# Minibinder variants against the DUSP10 phosphatase domain

The target was the tyrosine-protein phosphatase domain of human dual specificity protein phosphatase 10 (DUSP10), an enzyme that inactivates MAP kinases.

Target sequence: ELTPILPFLFLGNEQDAQDLDTMQRLNIGYVINVTTHLPLYHYEKGLFNYKRLPATDSNKQNLRQYFEEAFEFIEEAHQCGKGLLIHCQAGVSRSATIVIAYLMKHTRMTMTDAYKFVKGKRPIISPNLNFMGQLLEFEEDLNN

Starting minibinder, 91 residues: DRIGREFDDEFQRIIDNNPKMPASDYRKLVRRLRRDRGEIGRYFRRNFSRRQVRSLKEIVEIYVMDFKDLNKEIEGYLKEIVDFFQDVLSN

Here is the predicted structure of the unmutated complex.
């Protein structure tokens, strides 16, 4: 099922993005879809603000290019008093990477501490090696 | 260097599919490392910067923590890989 990471930030899979009742109960009004191919499942209902970050779970995908715009969308949801669901297909690699990066920037956690925090809440996360490397590079940027 | 590249490819495959990989895959990887440690070490020194090797070590250290109370066999294999990367950094 979807995982609350912060009171306003939820991490999930494609099935969670389809679960309208849960999303409404949790006051989700914003959705980030970190895939190239999955639909914006409830777009036509006008209930959610959508952002697509096209990405694959591959060793060549650059996720770091999306961090800033993802963070801005998450902050917009928070400032409007709404929750945000970020998802990919399985909710274990692409979307998890962006959540870890968000915690590093906005809660000032180290990459290791942010990883452990998210892993403790959603034990199935497993960002690929390329994404873990991008998180380490991002950490260096934050420290400079 | 075919031997180093084959190790690196298999290492990447196993880590990218962690935690779904069985202990036998980690064991085979470590057996390659034990057999060809010198040549694999030279491959990483030639083809990766010190910063890149340090990053690989740090990532594997995170995965060691993931298996600490879950699978002692895999934890042990990952620790050998950490030690290997530390050796690469020390030379």
């Amino acid at each position: 099922e979807l995982t609350p990471i912060l009171p306003f930030l939820f991490l999930g899979n494609e099935q969670d993005a389809q679960d309208l009742d849960t999303m409404q109960r949790l006051n989700i009004g914003y959705v980030i879809n970190v895939t190239t191919h999955l639909p914006l499942y409830h777009y036509e209902k006008g209930l959610f603000n959508y952002k697509r970050l096209p990405a694959t779970d591959s060793n060549k995908q650059n996720l770091r290019q999306y961090f800033e715009e993802a963070f801005e969308f998450i902050e917009e949801a928070h400032q409007c008093g709404k929750g945000l669901l970020i998802h990919c297909q399985a909710g274990v690699s692409r979307s998890a990477t962006i959540v870890i990066a968000y915690l590093m920037k906005h809660t000032r956690m180290t990459m290791t501490d942010a990883y452990k925090f998210v892993k403790g809440k959603r034990p199935i996360i497993s960002p690929n090696l390329n994404f873990m490397g991008q998180l380490l590079e991002f950490e260096e940027d934050l420290n400079n | 260097d075919r031997i180093g590249r084959e190790f690196d490819d298999e290492f990447q495959r196993i880590i990218d599919n962690n935690p779904k990989m069985p202990a036998s895959d980690y064991r085979k990887l470590v057996r390659r490392l034990r057999r060809d440690r010198g040549e694999i070490g030279r491959y990483f020194r030639r083809n990766f910067s010190r910063r890149q090797v340090r990053s690989l070590k740090e990532i594997v250290e995170i995965y060691v923590m993931d298996f600490k109370d879950l699978n002692k066999e895999i934890e042990g294999y990952l620790k050998e890989i950490v030690d290997f990367f530390q050796d690469v950094l020390s030379n």

The site on the target comprised helical residues from Met111 to Lys119 and from Leu129 to Glu140, along with loop residues Asn59 and Ser126 to Asn128. The binder faced it with helix 1, the following loop and helix 3.

All structures and binding outcomes described here were computed predictions, not measurements. Each design was compared with the reference, meaning the best sequence up to that point.

## 1. Ser55Ile and Leu56Phe

With Ser55Ile and Leu56Phe in helix 3, the target was predicted to be engaged about as well as by the starting binder. Ser55 had grazed target Leu136, and isoleucine extended that faint contact to Gly133 and Glu137. Phe56 lay against target Leu129, as leucine had. Binder Arg51 gained a salt bridge to target Glu137, but there was no net benefit, and neither mutation was kept.

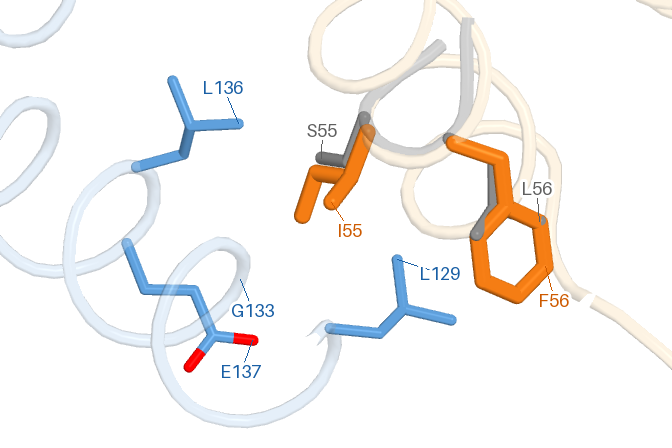
Ser55Ile and Leu56Phe, with old side chains gray, new ones orange, and target Leu129, Gly133, Leu136 and Glu137 blue. In every panel, a dashed line is a polar contact in that particular model; the discussion ignores those that don't recur across predictions.

## 2. Pro19Tyr and Asp66Tyr

All told, the variant with Pro19Tyr and Asp66Tyr was predicted to bind far more weakly, and it was dropped. Pro19, in the binder's loop, had brushed target Ser126, while Asp66 in helix 3 had rested on target Tyr115 and hydrogen-bonded to it. The variant could not be placed reliably, so its contacts were unknown and neither mutation could be singled out.

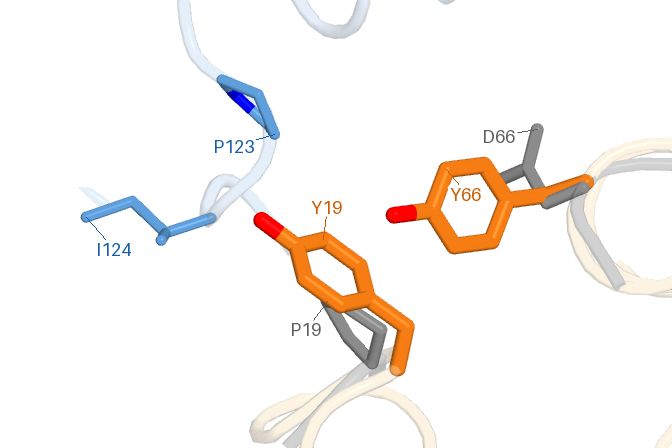
Asp66Tyr and Pro19Tyr with target Pro123 and Ile124, the old binder superimposed on the new pose.

## 3. Ser55Trp and Asp66Phe

Once Ser55Trp and Asp66Phe were in the sequence, predicted affinity was far lower, and the reference stood. No dependable pose emerged. Phenylalanine cannot make aspartate's hydrogen bond to target Tyr115, and tryptophan may have been too bulky beside target Leu136, so either could have contributed.

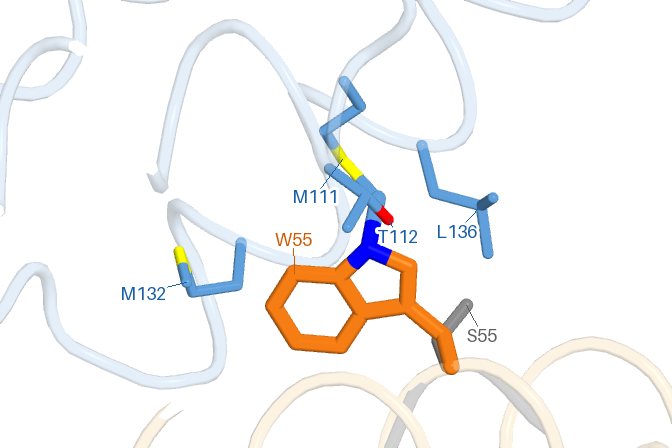
Ser55Trp with target Met111, Thr112, Met132 and Leu136, the old binder superimposed on the new pose.

## 4. Ile15Met

Modelling placed Ile15Met above the reference, and it was carried forward. Both side chains at this helix 1 position sat against target Leu129, so the contacts did not explain the gain. The unbranched, flexible methionine may have fitted the leucine more closely.

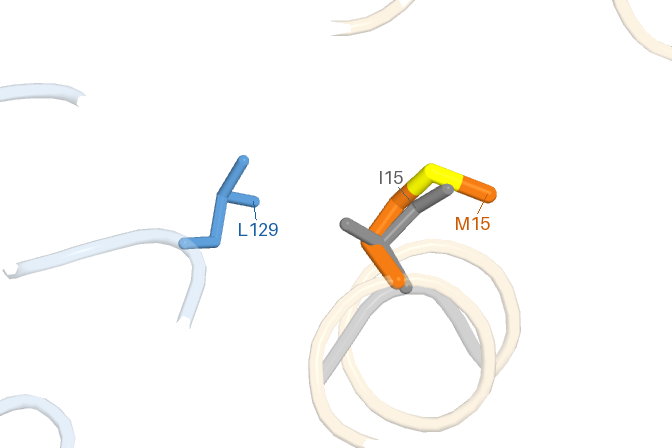
Ile15Met beside target Leu129.

## 5. Pro19Phe

With Pro19Phe in place, predicted engagement was far worse than by the reference, and the mutation was set aside. Proline had rested on target Ser126, whereas the variant had no trustworthy pose. Proline restricts the backbone, so removing it may have unsettled the loop in this sequence.

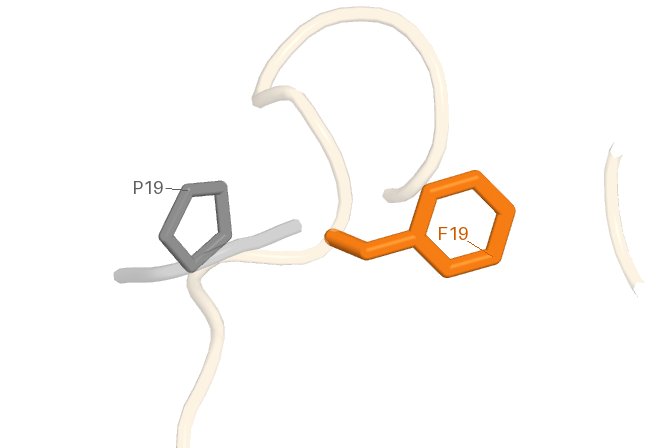
Pro19Phe, the old binder superimposed on the new pose, with no target residue near enough to draw.

## 6. Ser55Ile

The Ser55Ile variant was predicted to bind more strongly and became the reference. Where serine had hardly reached target Leu136, isoleucine packed against both Leu136 and Glu137, probably burying more nonpolar surface. Binder Arg51 also settled against target Glu137. The result suggested that Leu56Phe had offset a benefit in design 1, although that design also lacked Met15.

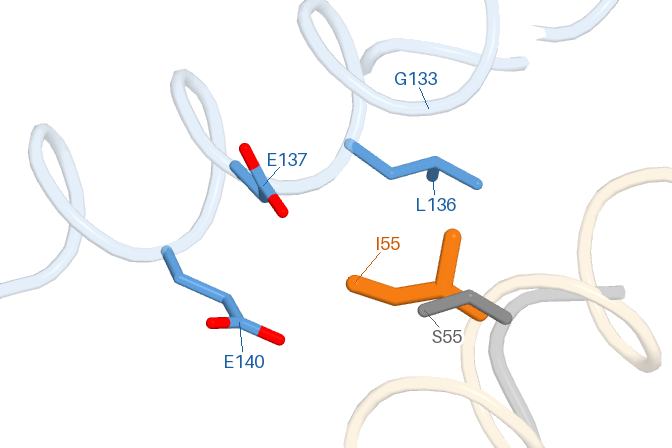
Ser55Ile with target Gly133, Leu136, Glu137 and Glu140.

## 7. Glu58Arg

Once Glu58Arg was in helix 3, computed affinity was essentially unchanged, and it was not kept. Glutamate had sat near another negative charge, target Glu139. Arginine formed a salt bridge with that residue, hydrogen-bonded to target Thr112 and lay against Leu136. The contacts looked better than the outcome, perhaps because water weakens exposed charge interactions.

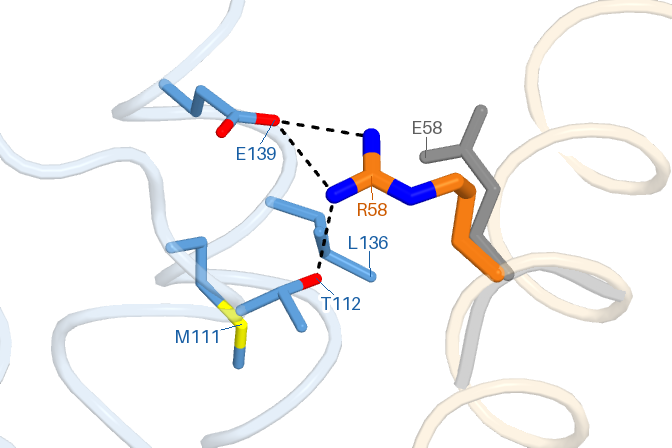
Glu58Arg with target Met111, Thr112, Leu136 and Glu139.

## 8. Asp66Tyr

The prediction for Asp66Tyr placed it far below the reference, so aspartate stayed. Tyrosine still leaned on target Tyr115 and reached Lys119, but the hydrogen bond to Tyr115 disappeared. Further along helix 3, binder Arg51 lost its salt bridge to target Glu140, and Ile55 came off target Leu136. The large ring may have displaced the helix, a reading consistent with designs 2 and 3.

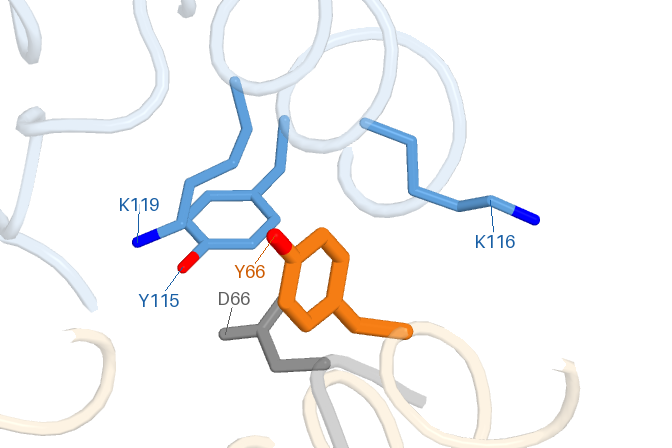
Asp66Tyr with target Tyr115, Lys116 and Lys119.

## 9. Asp8Tyr and Asn18Pro

With Asp8Tyr and Asn18Pro in place, the target was predicted to be engaged far better, and both were carried forward. Asp8 in helix 1 had made no consistent contact, and tyrosine only skimmed target Leu129. In the loop, Asn18's backbone hydrogen bond to target Ser126 gave way to a light touch from proline.

Binder Phe11, Gln12 and Asp16, however, gained packing against target Leu129, Asn59 and Asn128, respectively. Helix 1 seemed better seated, possibly through a stiffer loop, but the effects of the two mutations could not be separated.

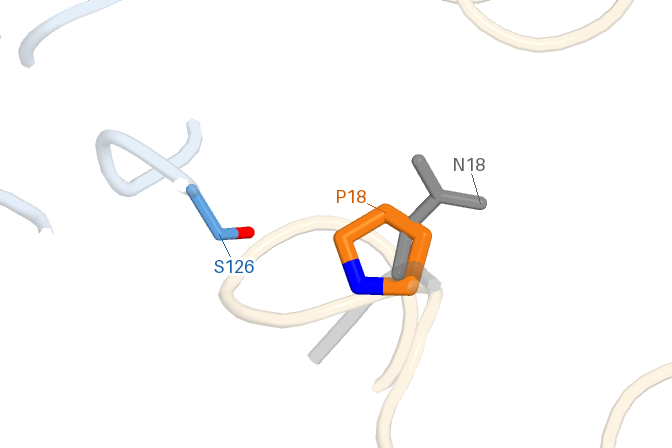
Asn18Pro beside target Ser126.

## 10. Gln12Glu and Glu58Arg

Overall, the variant with Gln12Glu and Glu58Arg was expected to bind about as strongly as the reference, and it was not adopted. Glu12 preserved glutamine's hydrogen bond to target Asn59 and its packing with Asn59 and Leu129. Arg58 again paired with target Glu139, without evident benefit.

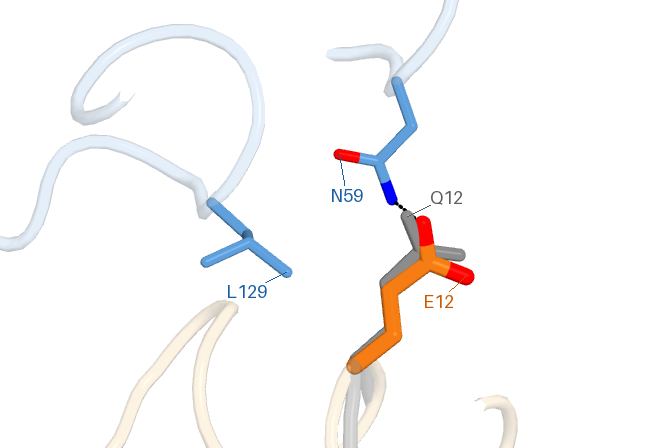
Gln12Glu with target Asn59 and Leu129.

## 11. Pro19Phe and Met65Asp

Once Pro19Phe and Met65Asp were in the sequence, predicted affinity was higher, and this design became the reference. Pro19 had only grazed target Lys119 and Ser126, whereas phenylalanine packed against Lys119. In helix 3, Met65 had lain on target Thr112, and aspartate instead formed a salt bridge with target Lys116.

Pro19Phe had been very costly in design 5. Here the neighbouring Pro18 may have supported the loop, or the salt bridge may have compensated. Neither mutation was tested alone in this background.

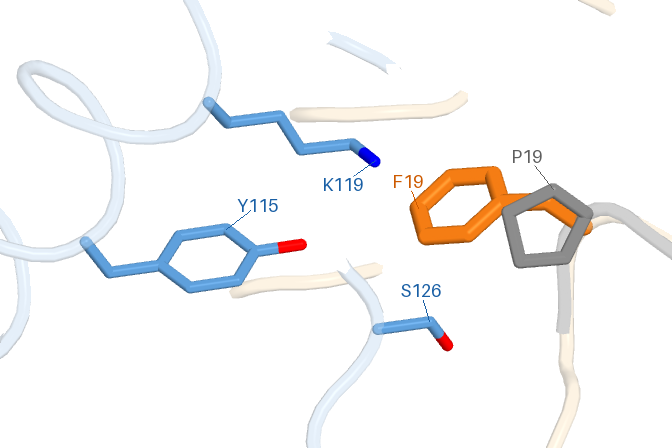
Pro19Phe with target Tyr115, Lys119 and Ser126.

## 12. Asn17Ser

Modelling put Asn17Ser about level with the reference, and it was not retained. Either loop residue made only glancing contact with target Ser126. Binder Phe19 gained packing on that serine, while Arg54 lost a salt bridge to target Glu140 and Ile55 lost packing on target Glu137, shifts that may have balanced out.

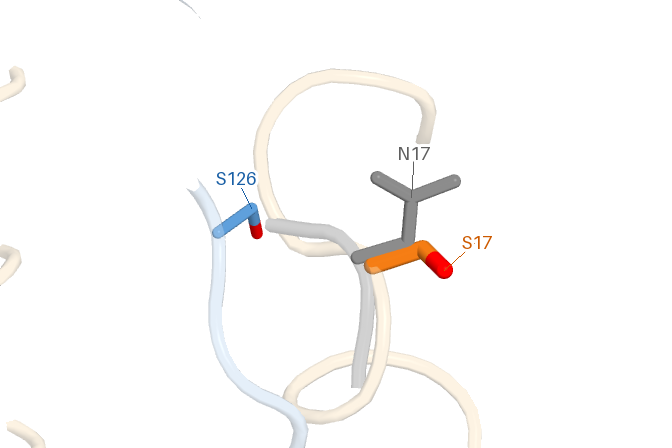
Asn17Ser beside target Ser126.

## 13. Asp16Asn

With Asp16Asn in helix 1, predicted engagement roughly matched the reference, which stayed. Like aspartate, asparagine lay against target Asn128 and hydrogen-bonded to the backbone of Leu129, and it added a hydrogen bond to target Asn59. The shared backbone bond may have mattered more than the charge.

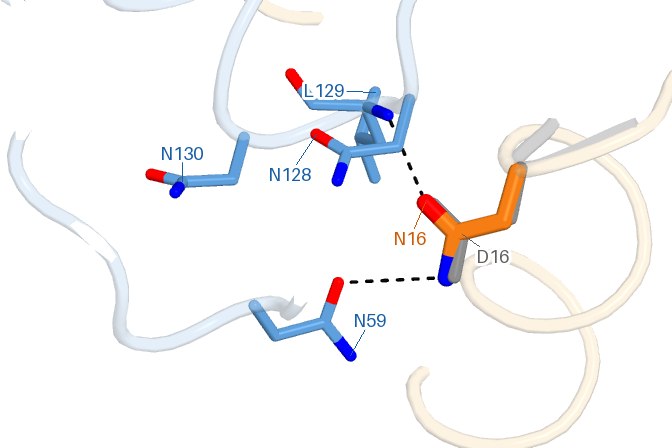
Asp16Asn with target Asn59, Asn128, Leu129 and Asn130.

## 14. Met15Phe

All told, the Met15Phe variant was predicted to bind much like the reference, and methionine remained. The ring also packed against target Leu129, but binder Leu56 lost its hold there, and Asp16 came off target Asn128. Added packing by binder Phe19 on target Ser126 and by Arg51 on target Glu140 may have made up the difference.

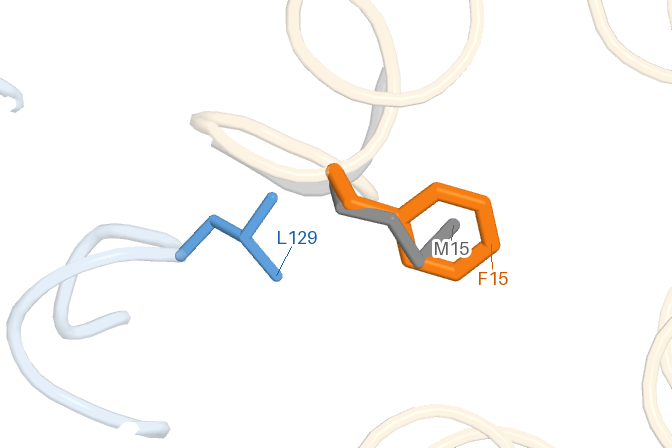
Met15Phe beside target Leu129.

## The best design

Design 11 ranked highest, with predicted binding far better than the start and a confidently modelled interface. It carried Asp8Tyr, Ile15Met, Asn18Pro, Pro19Phe, Ser55Ile and Met65Asp.

Final sequence: DRIGREFYDEFQRIMDNPFKMPASDYRKLVRRLRRDRGEIGRYFRRNFSRRQVRILKEIVEIYVDDFKDLNKEIEGYLKEIVDFFQDVLSN

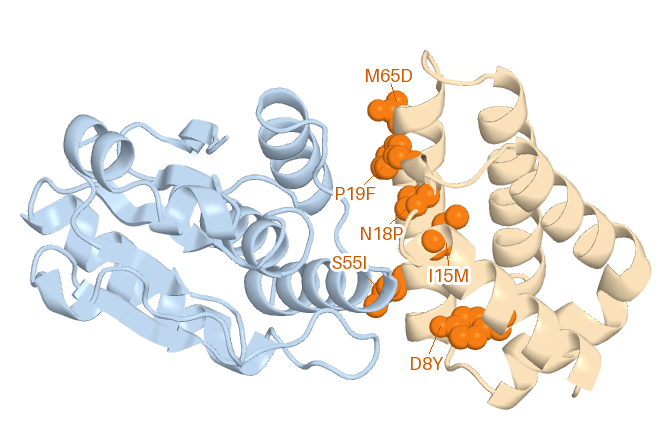
The final complex, with the target pale blue, the binder pale orange and side chains that differ from the start as orange spheres.

## What the target wanted from a binder

The predictions favored a hydrophobic centre. Binder Phe11, Met15, Leu56 and Ile59 surrounded target Leu129, while Ile55, Ile59, Ile62 and Tyr63 together covered target Met132 and Leu136. Methionine outranked isoleucine at position 15, where phenylalanine did about as well as methionine, and isoleucine outranked serine at 55.

Around that centre, they favored a small hydrogen-bonding residue, Asp66, facing target Tyr115, and aspartate or asparagine at 16 for the backbone of target Leu129. The best design also paired binder Asp65 with target Lys116, and binder Arg51 and Arg54 with the target's acidic patch at Glu137 and Glu140, although a further salt bridge from position 58 brought no clear gain. Tyr8 with Pro18, and Phe19 with Asp65, were favored as pairs.

The predictions argued against an aromatic residue at binder position 66, and against replacing Pro19 with one in a binder lacking Pro18 and Asp65.